# Mutating a minibinder against Skp

The target is Skp, the periplasmic chaperone for outer membrane proteins, from Aquificales.

Target sequence: MKKFLSLFLLLLVITGYSYAQEKLAYVDLIKVMNQSKTGHNLRKEIEDKFNFYKQKIKDMQNQIEEIKKQLESPLLSDKAKSEKQAKIRELERQIRNLTIEAQTKLNKMKQDAEKQLIEKIKLAAKEYTDKNNTDIIFTNGLYGAILYASKKIDITDKIIKLLDKEEK

Starting binder: ELEEELEGLSLEELEEKYNAALQALQDNPDADDDVIKALARVAIAILEELFERYEDDDDDDFYFFPLKFQYDLFEEVFEDI

Modelled complex:
């Protein structure tokens, strides 16, 4: 009786110790950004806006090149030459203004995309912690304070899966 | 000199300087051509330092790819700077 009670109490301590273990998790934030549907869709939006600006700039550059070819004619009147040169200067001004507008817009879209993606990652992380009794989730920044996280606690792919479920 | 100064900055400081350079360009649309080119050179130099910090030339990288777009547009328009 006493010998079996001691074995039983020892077994309870071993199993209780296992249940009392803190649950830590790790997420590679950069990997989530790069490999999630949300990250891909946000990059696609920025790429589409870039291509829009690039095409508008290219069209105006082509117009300038066409006018420059017309200016090679020695038969142009002084008035016609002056008008074509003024058109080139106006197009050049428009290209510069549009380039600056594009840079400002693309930079804003990048900042907004990062904020949106991080917010969605936090929501997915909360869902994971609620389901898995996880106490804390760590991430590594660009300059990384975490030297190593084992595969056992790395939930990066699970977070990607949660994000992609919401994105469709 | 400018490159050496930029190398001493954090990522956050580089991004702040880039935003300031864009703001200066946006605020001075009628500035002299030499002034606009000088501001664009500063913006391009900051983008080049940011490229070196990210080191990843992967076209799918979330942080690198938008910087490449901004750099490509500046180079397209200001290639003789």
């Amino acid at each position: 009786m006493k010998k079996f009670l001691s074995l039983f109490l020892l077994l309870l301590v071993i199993t209780g110790y296992s249940y009392a273990q803190e649950k830590l998790a790790y997420v590679d934030l950069i990997k989530v950004m790069n490999q999630s549907k949300t990250g891909h869709n946000l990059r696609k939006e920025i790429e589409d806006k870039f291509n829009f600006y690039k095409q508008k700039i290219k069209d105006m550059q082509n117009q300038i090149e066409e006018i420059k070819k017309q200016l090679e004619s020695p038969l142009l009147s002084d008035k016609a030459k002056s008008e074509k040169q003024a058109k080139i200067r106006e197009l050049e001004r428009q290209i510069r203004n549009l380039t600056i507008e594009a840079q400002t817009k693309l930079n804003k879209m990048k900042q907004d995309a990062e904020k949106q993606l991080i917010e969605k990652i936090k929501l997915a992380a909360k869902e994971y912690t609620d389901k898995n009794n996880t106490d804390i989730i760590f991430t590594n920044g660009l300059y990384g304070a975490i030297l190593y996280a084992s595969k056992k606690i790395d939930i990066t792919d699970k977070i990607i899966k949660l994000l992609d479920k919401e994105e469709k | 000199e400018l490159e050496e100064e930029l190398e001493g900055l954090s990522l956050e400081e580089l991004e702040e300087k880039y935003n300031a350079a864009l703001q200066a360009l946006q605020d001075n649309p009628d500035a002299d051509d030499d002034v606009i080119k000088a501001l664009a050179r500063v913006a391009i130099a900051i983008l080049e330092e940011l490229f070196e910090r990210y080191e990843d030339d992967d076209d799918d990288d979330f942080y690198f790819f938008p910087l490449k777009f901004q750099y490509d547009l500046f180079e397209e328009v200001f290639e003789d700077i």

All structures and binding effects here are predictions from computer-built interfaces, not measurements.

## The binder's third and fourth helices and their connecting loop

What does K37->I/R53->Q/F74->Q/E76->Q do to the starting binder? Its K37 grazes target R96, R53 has no stable partner, F74 rests on target Q103, and E76 brushes target I57 and Q61.

The result is a large predicted loss, and the starting design remains the parent. No reliable complex emerges. Replacing the F74 ring with a polar amide may contribute, but the mutations cannot be separated.

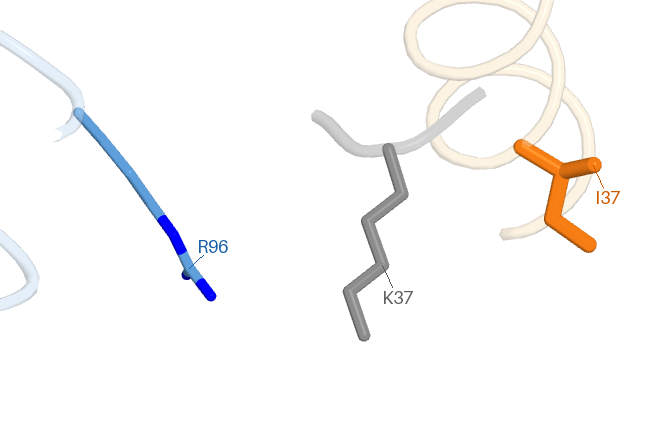
K37->I near target R96, overlaid on the parent's pose, with the old side chain gray, the new one orange and target residues blue. Throughout, dashed lines are the polar contacts of just the one model drawn; the text follows the consensus of the predictions, so the two can differ.

How does D33->K/F62->R/Y63->N/F74->T fare? Binder D33 forms a salt bridge with target R96. F62 nestles among target M33, R43, A113, E114 and L117, Y63 lies against target I30 and M33 and hydrogen-bonds to E114, and F74 meets target Q103.

Again the predicted loss is large, and the binder cannot be placed with confidence. Plausibly, three aromatic rings are too much to give up, and lysine repels target R96.

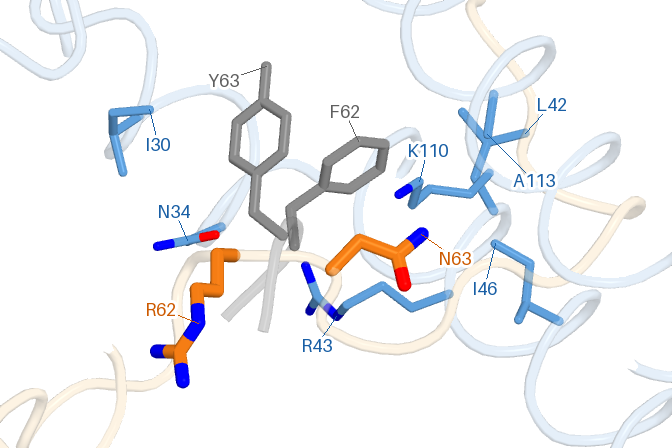
F62->R/Y63->N overlaid on the parent's pose, among target I30, N34, L42, R43, I46, K110 and A113.

What about D60->N/F74->L? Binder D60 makes a backbone hydrogen bond with target R43, while F74 leans on target Q103.

The prediction is essentially unchanged, so the parent stays. Both contacts survive. Binder Y18 gains a hydrogen bond to target Q103, while L22 and Q70 stop packing against target N107. A backbone bond need not depend on side-chain charge, and leucine apparently supplies enough nonpolar surface at 74.

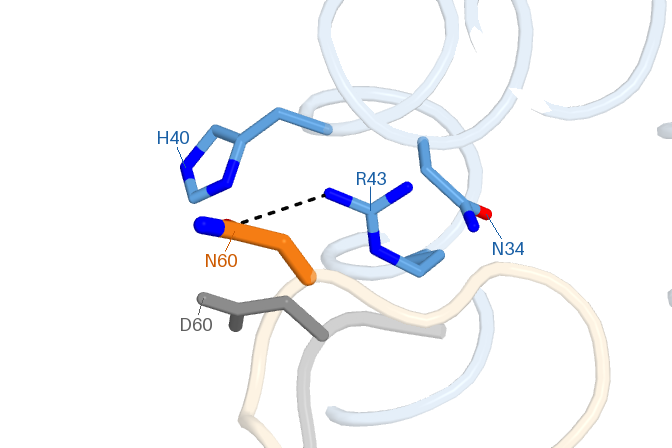
D60->N beside target N34, H40 and R43.

What follows from F62->L alone? This loop residue fills the pocket around target M33 and L117, and makes a backbone hydrogen bond with target N34.

A predicted loss is probable, though not certain, and the mutant is set aside. L62 only skims target N34. Binder D60 loses its bond to target R43, although E15 finds a salt bridge with target K110. The smaller leucine may seat the loop less securely.

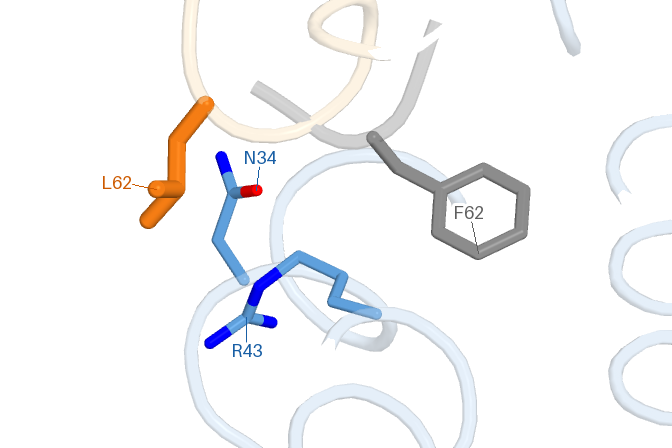
F62->L near target N34 and R43, with the old binder overlaid on the new pose.

Where does N19->E/D33->R/D60->E/D72->G lead? Binder N19 hydrogen-bonds to target N107, D33 pairs with target R96, D60 bonds to target R43 through the backbone, and D72 lies against target F50.

It leads to a large predicted loss, with no dependable pose, and is dropped. Arginine facing target R96 and a flexible glycine within the fourth helix are both suspects, but neither is tested alone.

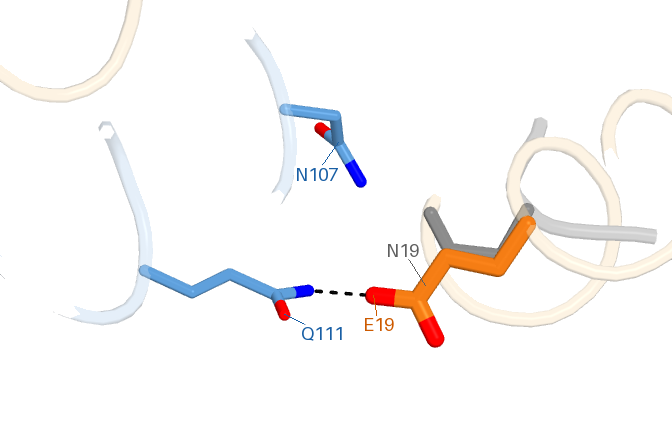
N19->E beside target N107 and Q111.

How does V42->I/Y63->G/F74->L/E75->K compare? Binder V42 and E75 have no lasting target contacts. Y63 engages target I30, M33 and E114, and F74 touches target Q103.

This mutant gives a plain predicted loss and is not kept. G63 merely grazes target K110, and binder D60 and F62 lose their contacts with target R43. L74 still meets target Q103 and was tolerated earlier, so removing the tyrosine, with both its packing and its hydroxyl, is the likeliest cause.

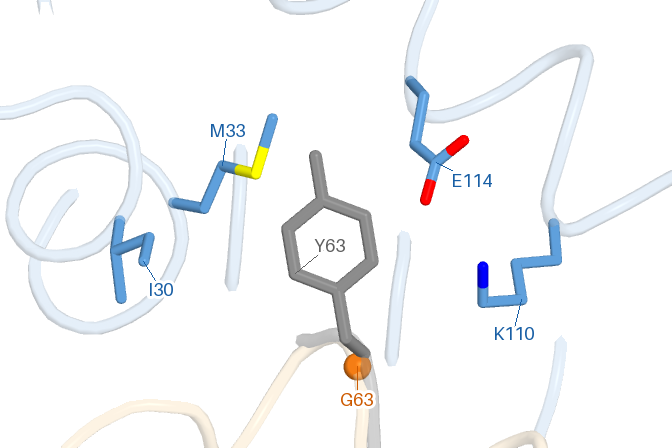
Y63->G with target I30, M33, K110 and E114.

## Around target R43 and F50

What is the effect of D33->N/F65->Q? Binder D33 holds the salt bridge to target R96, and F65, in the fourth helix, sits against target E47.

The pair brings a plain predicted gain and becomes the parent. N33 hydrogen-bonds to target R96, so a negative charge is not required there, and Q65 lies along target R43. Glutamine may suit these charged surroundings better than a phenyl ring, though either mutation could be responsible.

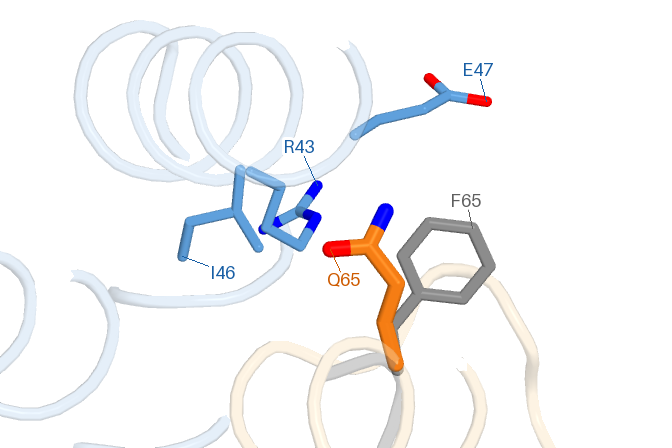
F65->Q near target R43, I46 and E47.

What happens with L73->V? The binder's leucine extends from the fourth helix to target F50 and K54.

This single mutation causes a large predicted loss and is discarded. V73 keeps target F50 but misses K54. Farther off, binder L22, F62 and Y63 lose target N107, L117 and I30, respectively. Valine is shorter and less suited to helices, so it may disturb how the whole helix sits.

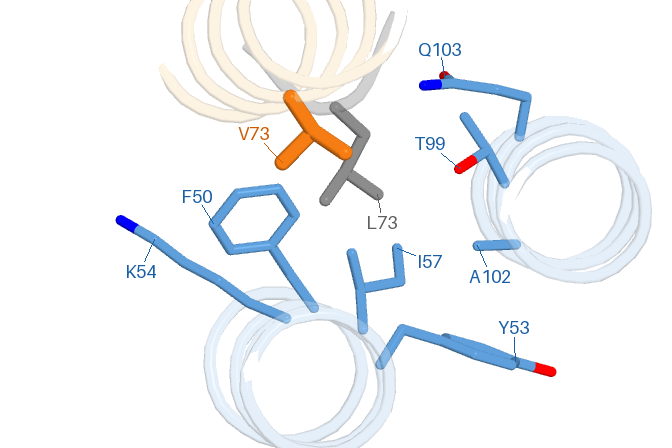
L73->V among target F50, Y53, K54, I57, T99, A102 and Q103.

What comes of E12->W/E15->Q/N19->K/F62->L? In the binder's second helix, E12 touches target Y143, E15 has no regular partner, and N19 hydrogen-bonds to target N107 and Q111. F62 occupies its pocket, which here includes target L42.

A plain predicted loss leaves the parent in place. W12 keeps target Y143, Q15 brushes it and K110, and K19 loses both hydrogen bonds. L62 stays in the pocket this time but falls short of target E114 and L117, while binder Y63 loses its usual partners. Both the missing bonds and the shallower fit could matter.

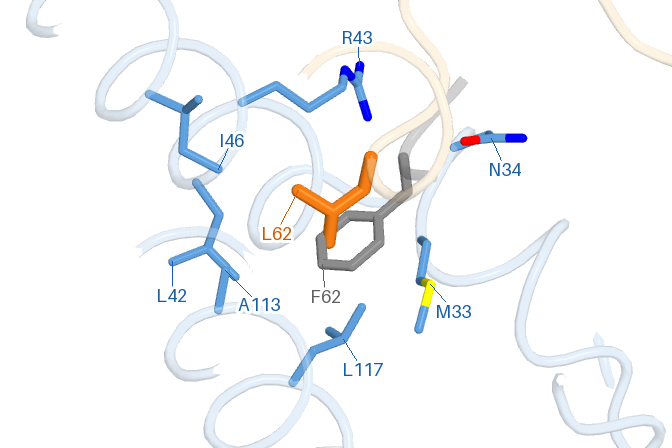
F62->L among target M33, N34, L42, R43, I46, A113 and L117.

How does D60->E turn out by itself? The binder's aspartate has a backbone hydrogen bond with target R43.

No appreciable change is predicted, and the parent is retained. E60 only brushes target N34 and R43, while binder Y18 picks up a hydrogen bond to target Q103. Position 60 appears tolerant, which suggests that this mutation was not the main problem when combined with N19->E/D33->R/D72->G.

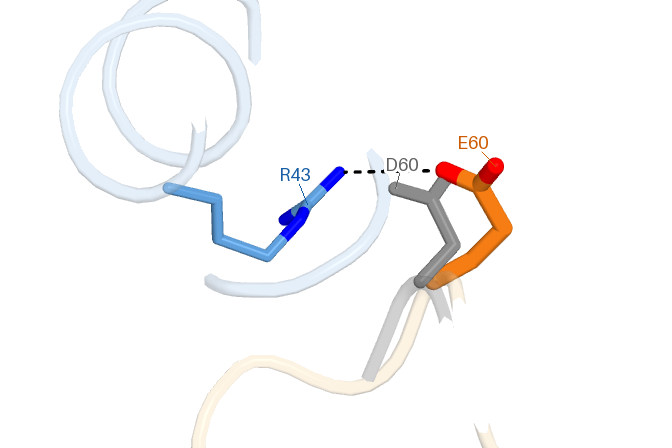
D60->E beside target R43.

## The flanks of the interface

What should we expect from L22->W/D61->T? Binder L22, in the second helix, rests on target Q103 and N107, and D61, in the loop, hydrogen-bonds to target N34.

The mutant suffers a large predicted loss and goes no further. W22 touches target I100 and Q103, T61 loses the hydrogen bond, and binder F74 comes away from target Q103. The bulky tryptophan may crowd F74 out, although its effect is not isolated.

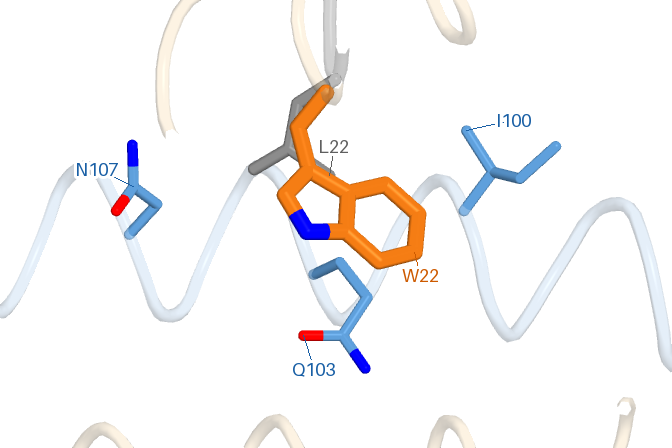
L22->W with target I100, Q103 and N107.

What does E76->M do? This glutamate, late in the binder's fourth helix, lies against target Q61.

It yields a plain predicted gain, and the mutant becomes the parent. M76 spreads across target K54, I57, K58 and Q61, adding a backbone hydrogen bond with Q61, although binder V77 loses target R96. Methionine probably suits the isoleucine and the nonpolar stems of the lysines, so a positively charged patch need not call for an acid.

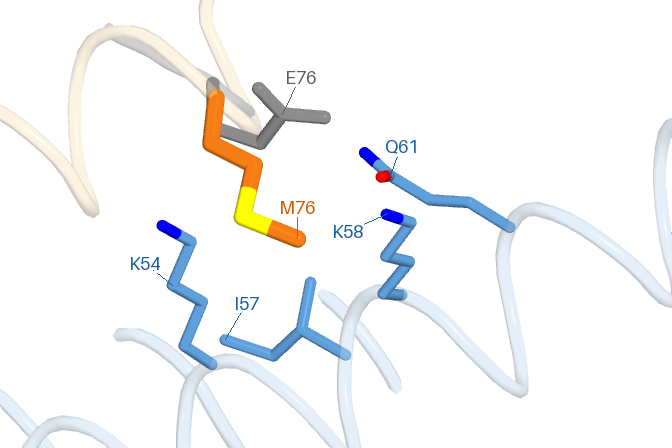
E76->M against target K54, I57, K58 and Q61.

How does Q26->A/I36->A/Y63->W/F69->A perform? Binder Q26 lightly touches target I100 and T104, and I36 leans on target R96. Y63 holds target I30, M33 and E114, while F69 covers target I46, E47 and F50.

The predicted loss is large, so the parent stands. A26 and A36 make only glancing contacts, and A69 retains just target F50. W63 shifts to target I46, K110 and E114, without the hydrogen bond. The alanines likely leave gaps, and tryptophan does not reproduce tyrosine's fit.

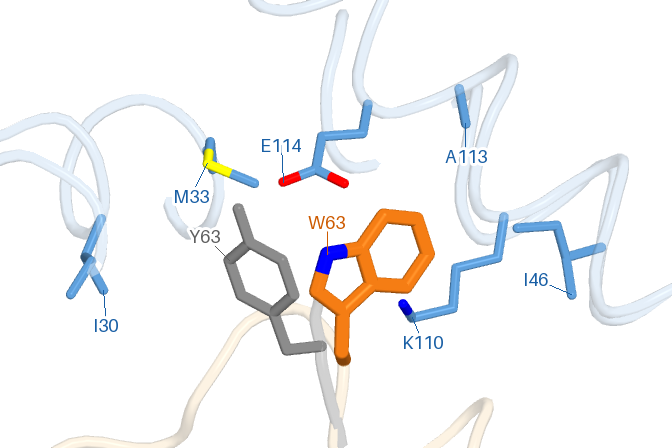
Y63->W among target I30, M33, I46, K110, A113 and E114.

What about D59->L? This binder loop residue has no consistent contact with the target.

The mutation is rejected with a large predicted loss. L59 makes no steady contact either. Some contacts appear elsewhere, but binder N19 and L22 lose target N107, and D60 loses target R43. Local contacts do not explain the result; perhaps the aspartate helps shape the loop.

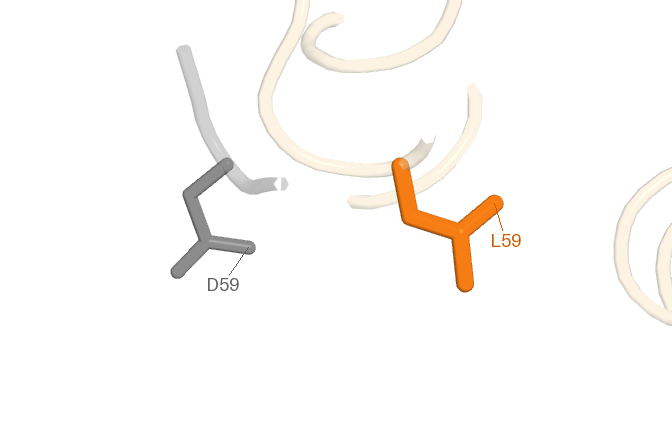
D59->L with the old binder overlaid on the new pose and no target residue close enough to draw.

## Along the target helix from I95 to N107

Where does Q26->I leave the design? The binder's glutamine just reaches target I100 and T104.

A large predicted loss rules it out, and no trustworthy pose is found. Such light contacts do not account for this. The site may need a long polar side chain, which neither isoleucine nor the earlier alanine provides.

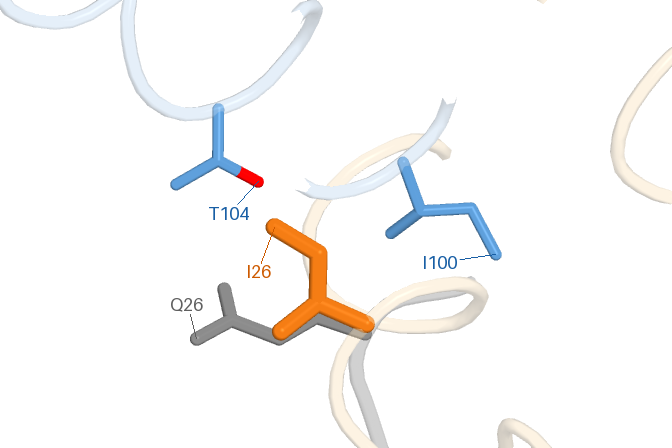
Q26->I overlaid on the parent's pose, near target I100 and T104.

What results from D60->T/D61->G/V77->M/D80->A? In the binder's loop, D60 bonds to target R43 through the backbone and D61 hydrogen-bonds to target N34. In its fourth helix, V77 touches target I57, I95 and T99, while D80 has no stable partner.

A plain predicted gain makes this the new parent. T60 keeps the backbone bond, while G61 gives up the bond to target N34, evidently a dispensable one. M77 meets target R96 and T99, and A80 settles against target Q61 and I95 as binder M76 stops packing on Q61. Binder Q26 now hydrogen-bonds to target T104, and the backbones of binder P29 and A31 bond to target R96. Better nonpolar packing at the helix end may help, but no mutation can be credited alone.

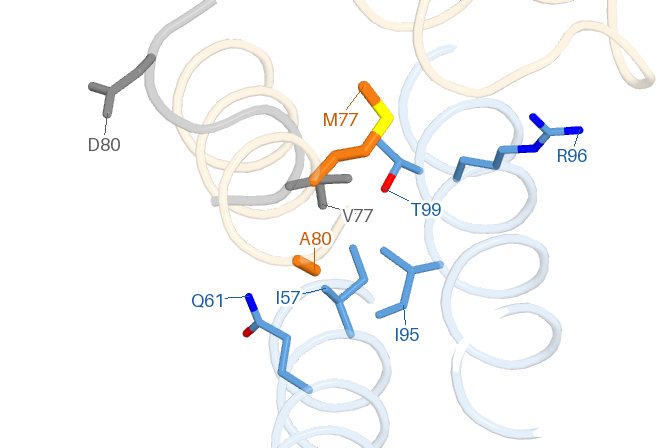
V77->M/D80->A with target I57, Q61, I95, R96 and T99.

How does Q70->D fare? Binder Q70 hydrogen-bonds to both the side chain and backbone of target Q103, and fits against target Q103, L106 and N107.

The outcome is a large predicted loss with no credible pose, and the parent is kept. Aspartate is shorter and its side chain cannot donate hydrogen bonds, so it probably breaks this network while placing a charge beside target L106.

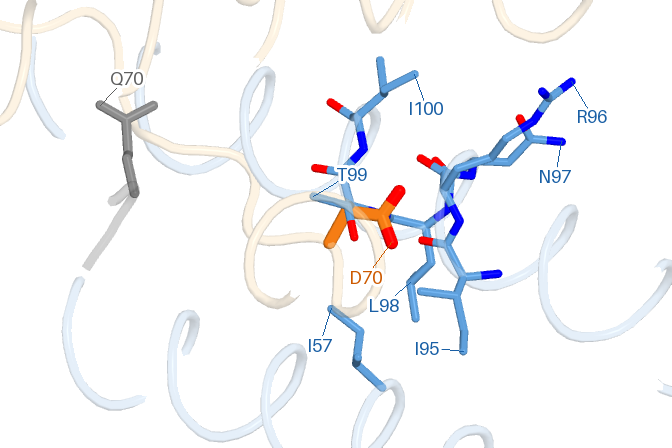
Q70->D overlaid on the parent's pose, with target I57 and I95 through I100.

## The whole interface

The best design carries D33->N/D60->T/D61->G/F65->Q/E76->M/V77->M/D80->A. It shows a large predicted gain over the start, with a confidently modelled interface.

Final binder: ELEEELEGLSLEELEEKYNAALQALQDNPDADNDVIKALARVAIAILEELFERYEDDDDTGFYFQPLKFQYDLFEMMFEAI

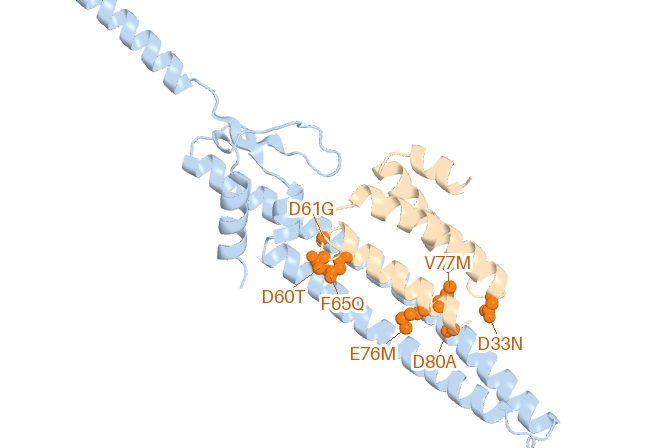
The final complex, with the target pale blue, the binder pale orange and side chains that differ from the start as orange spheres.

The predictions favor a binder anchored by its fourth helix and the preceding loop. They favor phenylalanine at 62 for the pocket around target M33 and L117, tyrosine at 63 for target I30 and E114, glutamine at 70 for target Q103, and leucine at 73 for target F50 and K54. Methionine at 76 suits the patch around target I57. With less direct evidence, they favor F69 over target I46 and F50, N19 and L22 beside target N107, and phenylalanine or leucine at 74.

Neutral polar N33 and Q65 suit target R96 and R43, and nonpolar M77 and A80 suit the area around target I95 and T99, though each arrived with other mutations. Position 60 accepts several polar side chains.

The predictions argue against shrinking the anchors at 62, 63, 70 and 73, and against replacing D59 with leucine or Q26 with isoleucine. More tentatively, they disfavor a positive charge at 33, tryptophan at 22 or 63, and polar residues at 74.